Student: The target is a DUF3783 domain-containing protein from an unclassified Clostridium.

Target sequence: MYKTVKKNVNKMILTYGLNENENKAIDNIKLGNTKLEHKIIEKSMVGNKLKDIVNGNISSNNSKNLPDEKVVLFNDVSEDELNKLIYNIKKSFDVKPIFAVITKTSCEWTFDYLLENLIDEREWFKKQQQNKK

Starting binder: MLKIYKPAYISDNWPNIKAARIENEDGRKYFVFRFEDGTLTFYLGDDLKATVEIDGELDEETLKEKAKEVVREVAKEYGYSEEDIEKIYELLEL

Predicted complex (target, then binder):
Amino acid sequence: MYKTVKKNVNKMILTYGLNENENKAIDNIKLGNTKLEHKIIEKSMVGNKLKDIVNGNISSNNSKNLPDEKVVLFNDVSEDELNKLIYNIKKSFDVKPIFAVITKTSCEWTFDYLLENLIDEREWFKKQQQNKK
Amino acid sequence: MLKIYKPAYISDNWPNIKAARIENEDGRKYFVFRFEDGTLTFYLGDDLKATVEIDGELDEETLKEKAKEVVREVAKEYGYSEEDIEKIYELLEL
């Protein structure tokens, strides 16, 4: 049996590649009465692990020439909360970003590695939808 | 050794789709379970493994048992262990 020590919930939205207006829209998003912390992942940060970015333990790292993508990541957000947040964000944005969750697995990845995996996963799920049509 | 974990990406069809990412030395594949319009579909990578049409009233237990049967058939085909099967059940919420 695996036991975990209950910790403070750290609900957070992390963003990459958004413009100023899009980031302001994220700053204004609330979940009921709960204000969500927003952290912007800058290009200098892409070599940091997601868990370190969430905890604020960020070092300047090599900047890679990453694909020009917009990403919105959710930390410690329930499925019900996620559904509401994605709906509201989609209504505020003209260009749909990549949506993803930080998981037990992905929190150990650097952001640049995460982005490569997200693009690959998106392409695979797109292929599945096309085969259904 | 197989690595089995949940994809980070949230697809346009979430939450109607469940997936497990299965990785080994030869590469990676996604085992995908989808329930839409009374139909269960199962893919491993690009291969459609099963389609199950559900007529009339269907309880959740019957859906899960059918999905588990498909997972076991696929696992037998690819040589997945019982431990691997249990991980796939967990990730597909079976």
């Amino acid at each position: 049996m695996y036991k975990t020590v209950k910790k403070n919930v750290n609900k957070m939205i992390l963003t990459y590649g958004l413009n100023e207006n899009e980031n302001k829209a994220i700053d204004n998003i609330k979940l009921g009465n709960t204000k969500l912390e927003h952290k912007i992942i800058e290009k200098s940060m892409v070599g940091n692990k997601l868990k370190d970015i969430v905890n604020g333990n960020i070092s300047s790292n090599n900047s890679k020439n990453l694909p020009d993508e917009k990403v919105v990541l959710f930390n410690d957000v329930s499925e019900d909360e996620l559904n509401k947040l994605i709906y509201n964000i989609k209504k505020s944005f003209d260009v749909k970003p990549i949506f993803a969750v930080i998981t037990k697995t992905s929190c150990e990845w650097t952001f640049d590695y995460l982005l490569e995996n997200l693009i690959d996963e998106r392409e695979w799920f797109k292929k599945q939808q096309q085969n259904k049509k | 050794m197989l690595k089995i974990y949940k994809p980070a990406y949230i697809s346009d069809n979430w939450p109607n789709i469940k997936a497990a990412r299965i990785e080994n030395e030869d590469g990676r594949k996604y085992f995908v379970f989808r329930f839409e319009d009374g139909t269960l579909t199962f893919y491993l990578g690009d291969d459609l493994k099963a389609t199950v049409e559900i007529d009339g009233e269907l309880d959740e237990e019957t859906l899960k048992e059918k999905a588990k049967e498909v997972v076991r058939e696929v696992a037998k085909e690819y040589g997945y262990s019982e431990e691997d099967i249990e991980k796939i059940y967990e990730l597909l919420e079976l």

All structures and outcomes here are computed, not measured.

Does the binder mutation pair P7R/A8V make the association less stable?

Tutor: Yes, it is predicted to be less stable. In the parent, binder A8 hydrogen-bonds through its backbone to target V101 and E121, while its loop neighbour P7 grazes E121. The variant cannot be placed reliably, so crowding by valine is only a possibility.

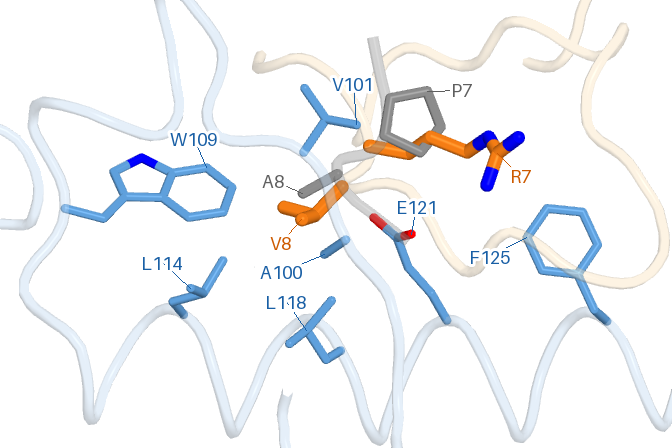
P7R/A8V near target V101 and E121, with old side chains gray, new ones orange and target residues blue. Throughout, dashed lines are the polar contacts of just the one model drawn; the text goes by what most predictions agree on, which may be fewer bonds.

Student: What is the expected outcome of I10N/E93Y?

Tutor: Binding is likely impaired. Binder loop residue I10 sits against target F74, L82, I86 and F99 through V101, a hydrophobic patch that probably suits asparagine poorly. E93Y removes a like charge near target E79, but the new pose is uncertain.

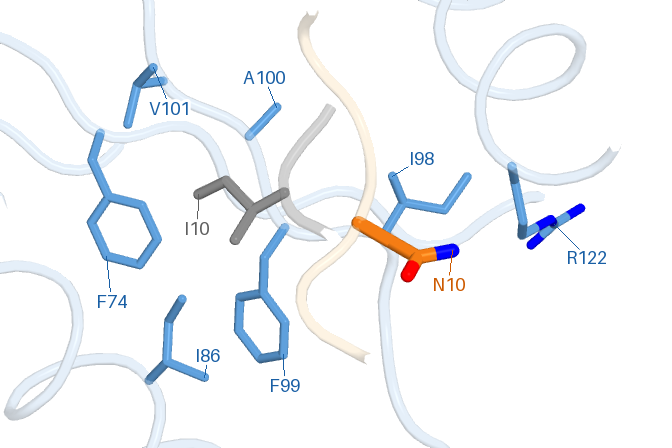
I10N near target F74, I86 and F99.

Student: What does I10L/S11P do to the interaction?

Tutor: It is predicted to tighten it, and this variant becomes the parent. Leucine loses target F74 and I86 but keeps the rest of the patch and a backbone bond to F99. Proline touches target F125, as serine does, and may stiffen the loop. Binder K18 also gains a salt bridge to target E79. Neither mutation can be credited alone.

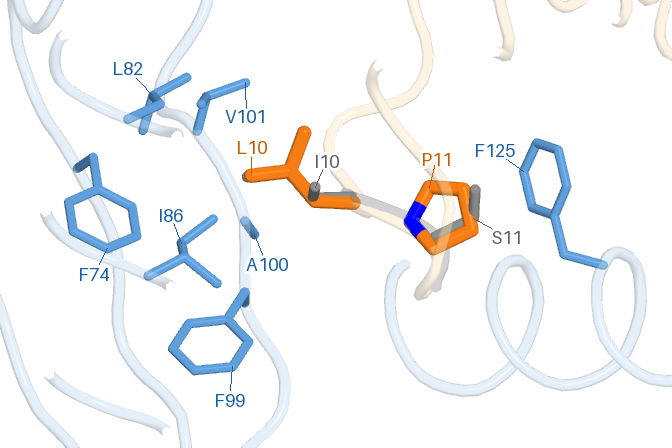
I10L/S11P near target L82, F99 and F125.

Student: Does A8I/Y9F destabilize the association?

Tutor: Yes, greatly, in the prediction. Binder Y9 lies against target I98, E121, R122 and F125. No dependable pose emerges, so either bulk at position 8 or the missing tyrosine hydroxyl could be responsible.

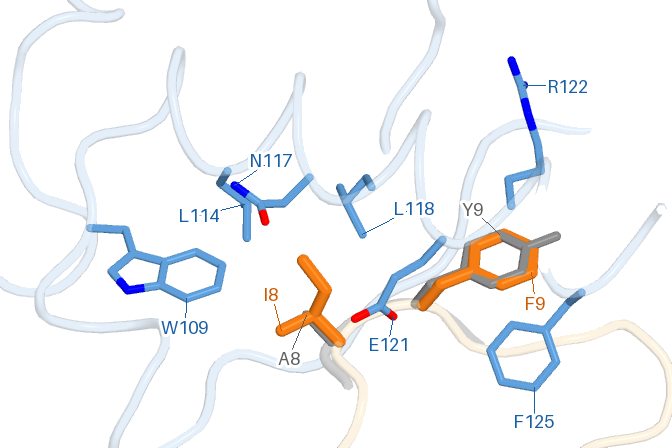
A8I/Y9F near target L118, E121 and F125.

Student: How should V32N/R34M compare with the parent?

Tutor: Binding is likely comparable, and the parent stays. On the binder's third strand, asparagine keeps valine's contact with target W124, while methionine loses arginine's hydrogen bond to target Q128. That bond seems dispensable.

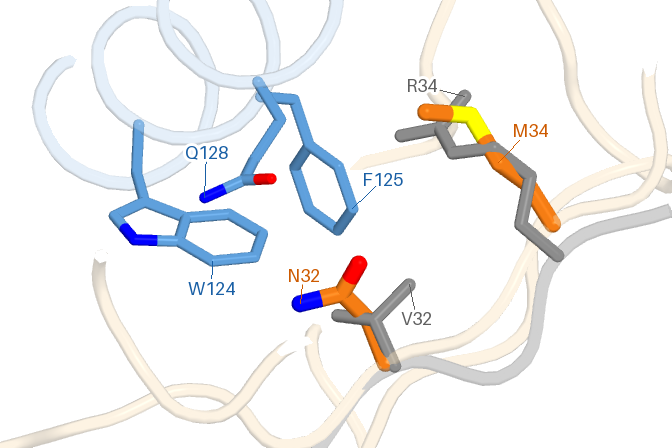
V32N/R34M near target W124 and Q128.

Student: How does Y5M/A8S affect the interaction?

Tutor: The modelled interaction tightens, and both mutations carry forward. On the first strand, methionine preserves tyrosine's contacts with target T105 and W109. Serine keeps alanine's backbone bonds and adds hydrogen bonds to target S106 and the V101 backbone. Its small hydroxyl plausibly helps, though its effect is not isolated.

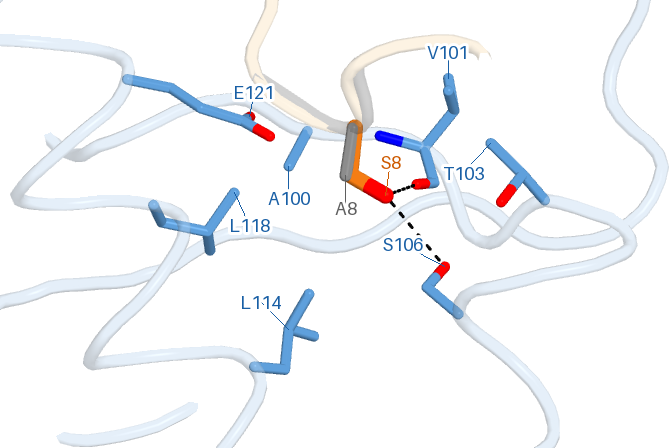
A8S near target V101 and S106.

Student: Is the association less stable with M5N/W14E?

Tutor: Yes, it is computed to be. Binder position 5 loses target W109. In the loop, binder W14 rests on target E79, L82 and N83, whereas glutamate leaves that helix, perhaps repelled by E79. Both mutations give up hydrophobic surface.

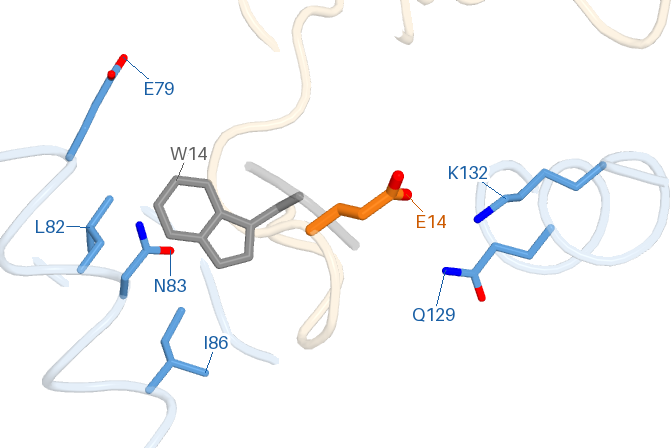
W14E with target E79, L82, N83 and K132.

Student: What is expected of M5N/L10N?

Tutor: Binding is likely much impaired, with no trustworthy pose. Polar amides replace the side chains that cover target W109 and the patch around F99, which suggests these sites need nonpolar partners.

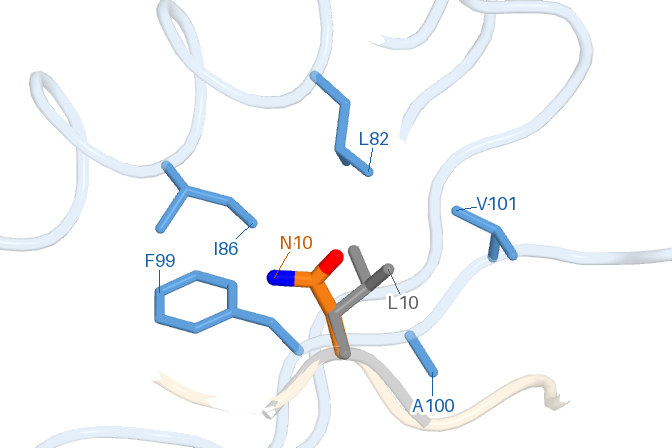
L10N near target L82, F99 and V101.

Student: What does L10V/Y43L do?

Tutor: It loosens the predicted interaction. Valine touches target I86 but loses L82 and V101, so it may be too short. Binder position 43, on the fourth strand, only brushes the target before and after.

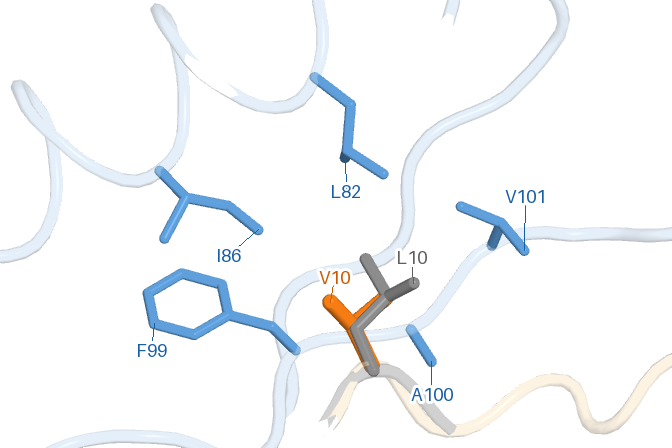
L10V near target L82, I86 and V101.

Student: Does Y9F/E36V make the complex less stable?

Tutor: Yes, far less, by prediction. Phenylalanine retains tyrosine's contacts, while valine on the third strand forfeits the salt bridge to target K132. That loss may matter, but both variants containing Y9F fare very poorly, so the hydroxyl may contribute something the contacts do not show.

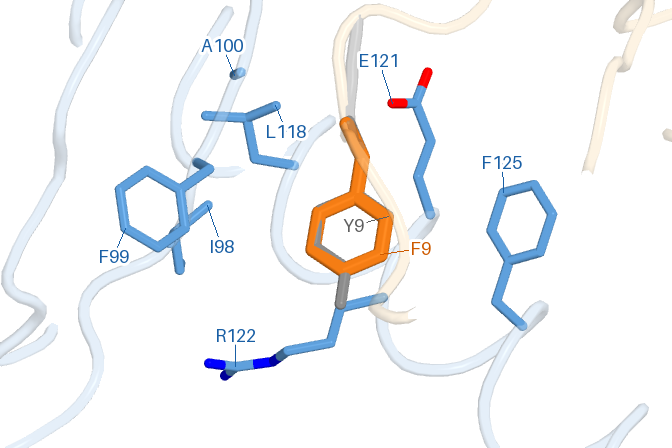
Y9F near target I98, E121 and R122.

Student: How is P7N/R34T expected to fare?

Tutor: Binding is likely far weaker, and the pose is unresolved. In the parent, P7 rests against target E121 and R34 bonds to target Q128. Since V32N/R34M is tolerated, suspicion falls on losing proline's rigidity, though threonine is not cleared.

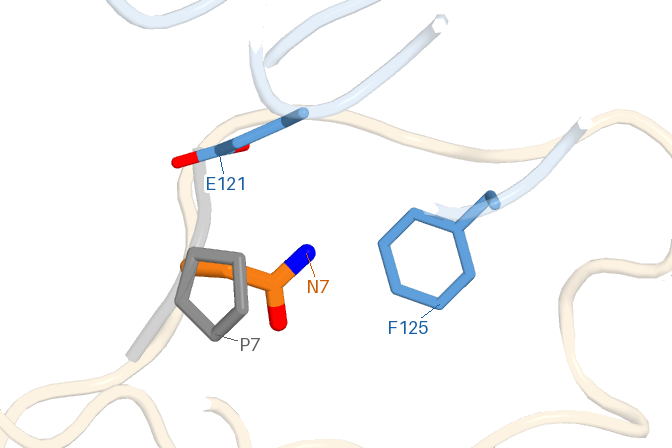
P7N near target E121 and F125.

Student: What happens to the interaction with L48K/L91V?

Tutor: It tightens in the model, giving a new parent. Neither leucine has a lasting target contact. Lysine, on the fifth strand, reaches the backbone of target K133 with a hydrogen bond, while valine in the second helix stays out of contact. Binder P15 also meets target E79. The individual contributions are unknown.

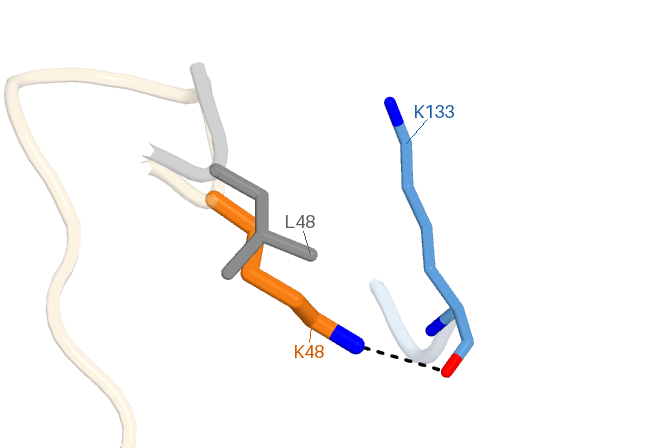
L48K near target K133.

Student: Does Y9D/R28P reduce stability?

Tutor: Yes, the predicted association is much less stable, with no reliable pose. Aspartate would replace an aromatic ring with negative charge beside target E121. Binder R28 only skims target N117 and D120, but proline could disrupt its strand.

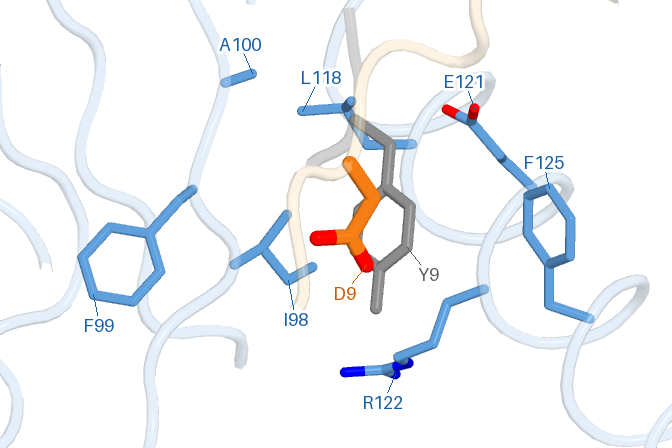
Y9D near target E121, R122 and F125.

Student: What is the outlook for R28S/V32Y against the parent?

Tutor: Binding is likely impaired. Serine has no lasting contact, while tyrosine keeps target W124 and adds a hydrogen bond to Q128. However, binder R34 loses Q128, and binder A19 and P15 lose target F125 and E79, respectively. The larger ring may displace its neighbours.

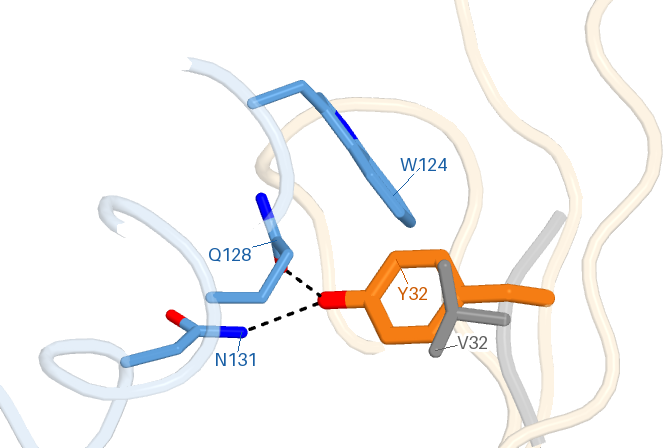
V32Y near target W124 and Q128.

Student: What does P7A/I17V do to the interaction?

Tutor: It is predicted to loosen it greatly. Alanine makes less contact with target E121 than proline does, while binder position 17, on the second strand, keeps target F125. Such small changes hardly explain the drop; a floppier loop might.

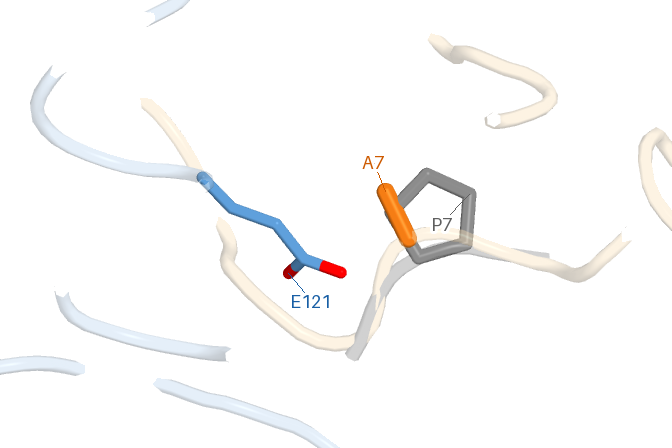
P7A near target E121.

Student: Does T41N/D55S make the association less stable?

Tutor: No, it is predicted to become more stable, and both mutations stay. Neither binder position 41, on the fourth strand, nor 55, in a loop, steadily touches the target before or after. Binder G45 gains a backbone hydrogen bond to target Q128 and binder P15 loses target E79, but the contacts offer no clear explanation.

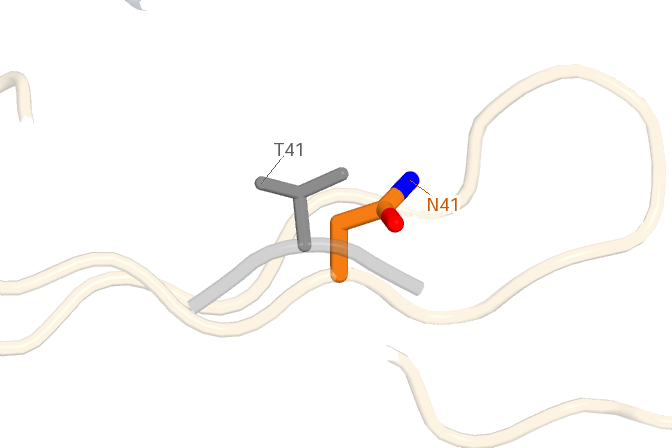
T41N, with no target residue close enough to draw.

Student: Which design is best overall?

Tutor: That variant, which combines Y5M/A8S/I10L/S11P/T41N/L48K/D55S/L91V and is predicted to bind far better than the start.

Final binder: MLKIMKPSYLPDNWPNIKAARIENEDGRKYFVFRFEDGTLNFYLGDDKKATVEISGELDEETLKEKAKEVVREVAKEYGYSEEDIEKIYEVLEL

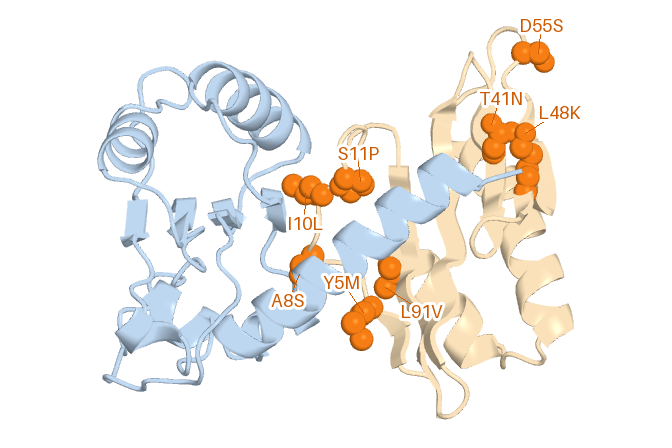
The final complex, with the target pale blue, the binder pale orange and side chains that differ from the start as orange spheres.

Student: What does this target want from a binder?

Tutor: Because mutations come in pairs, single-position preferences are inferences. The predictions favor a binder loop that bonds backbone to backbone with target F99 and V101. It carries proline at 7, a small hydrogen-bonding serine at 8, tyrosine at 9, leucine at 10 for the hydrophobic patch, proline at 11, and tryptophan at 14 against target L82.

Around that loop, they favor a sizeable nonpolar residue at binder position 5 for target W109, a compact one at 32 for target W124, and glutamate at 36 for target K132. They disfavor replacing binder P7 or Y9, branched side chains at 8, polar or shorter ones at 10, and negative charge at 14.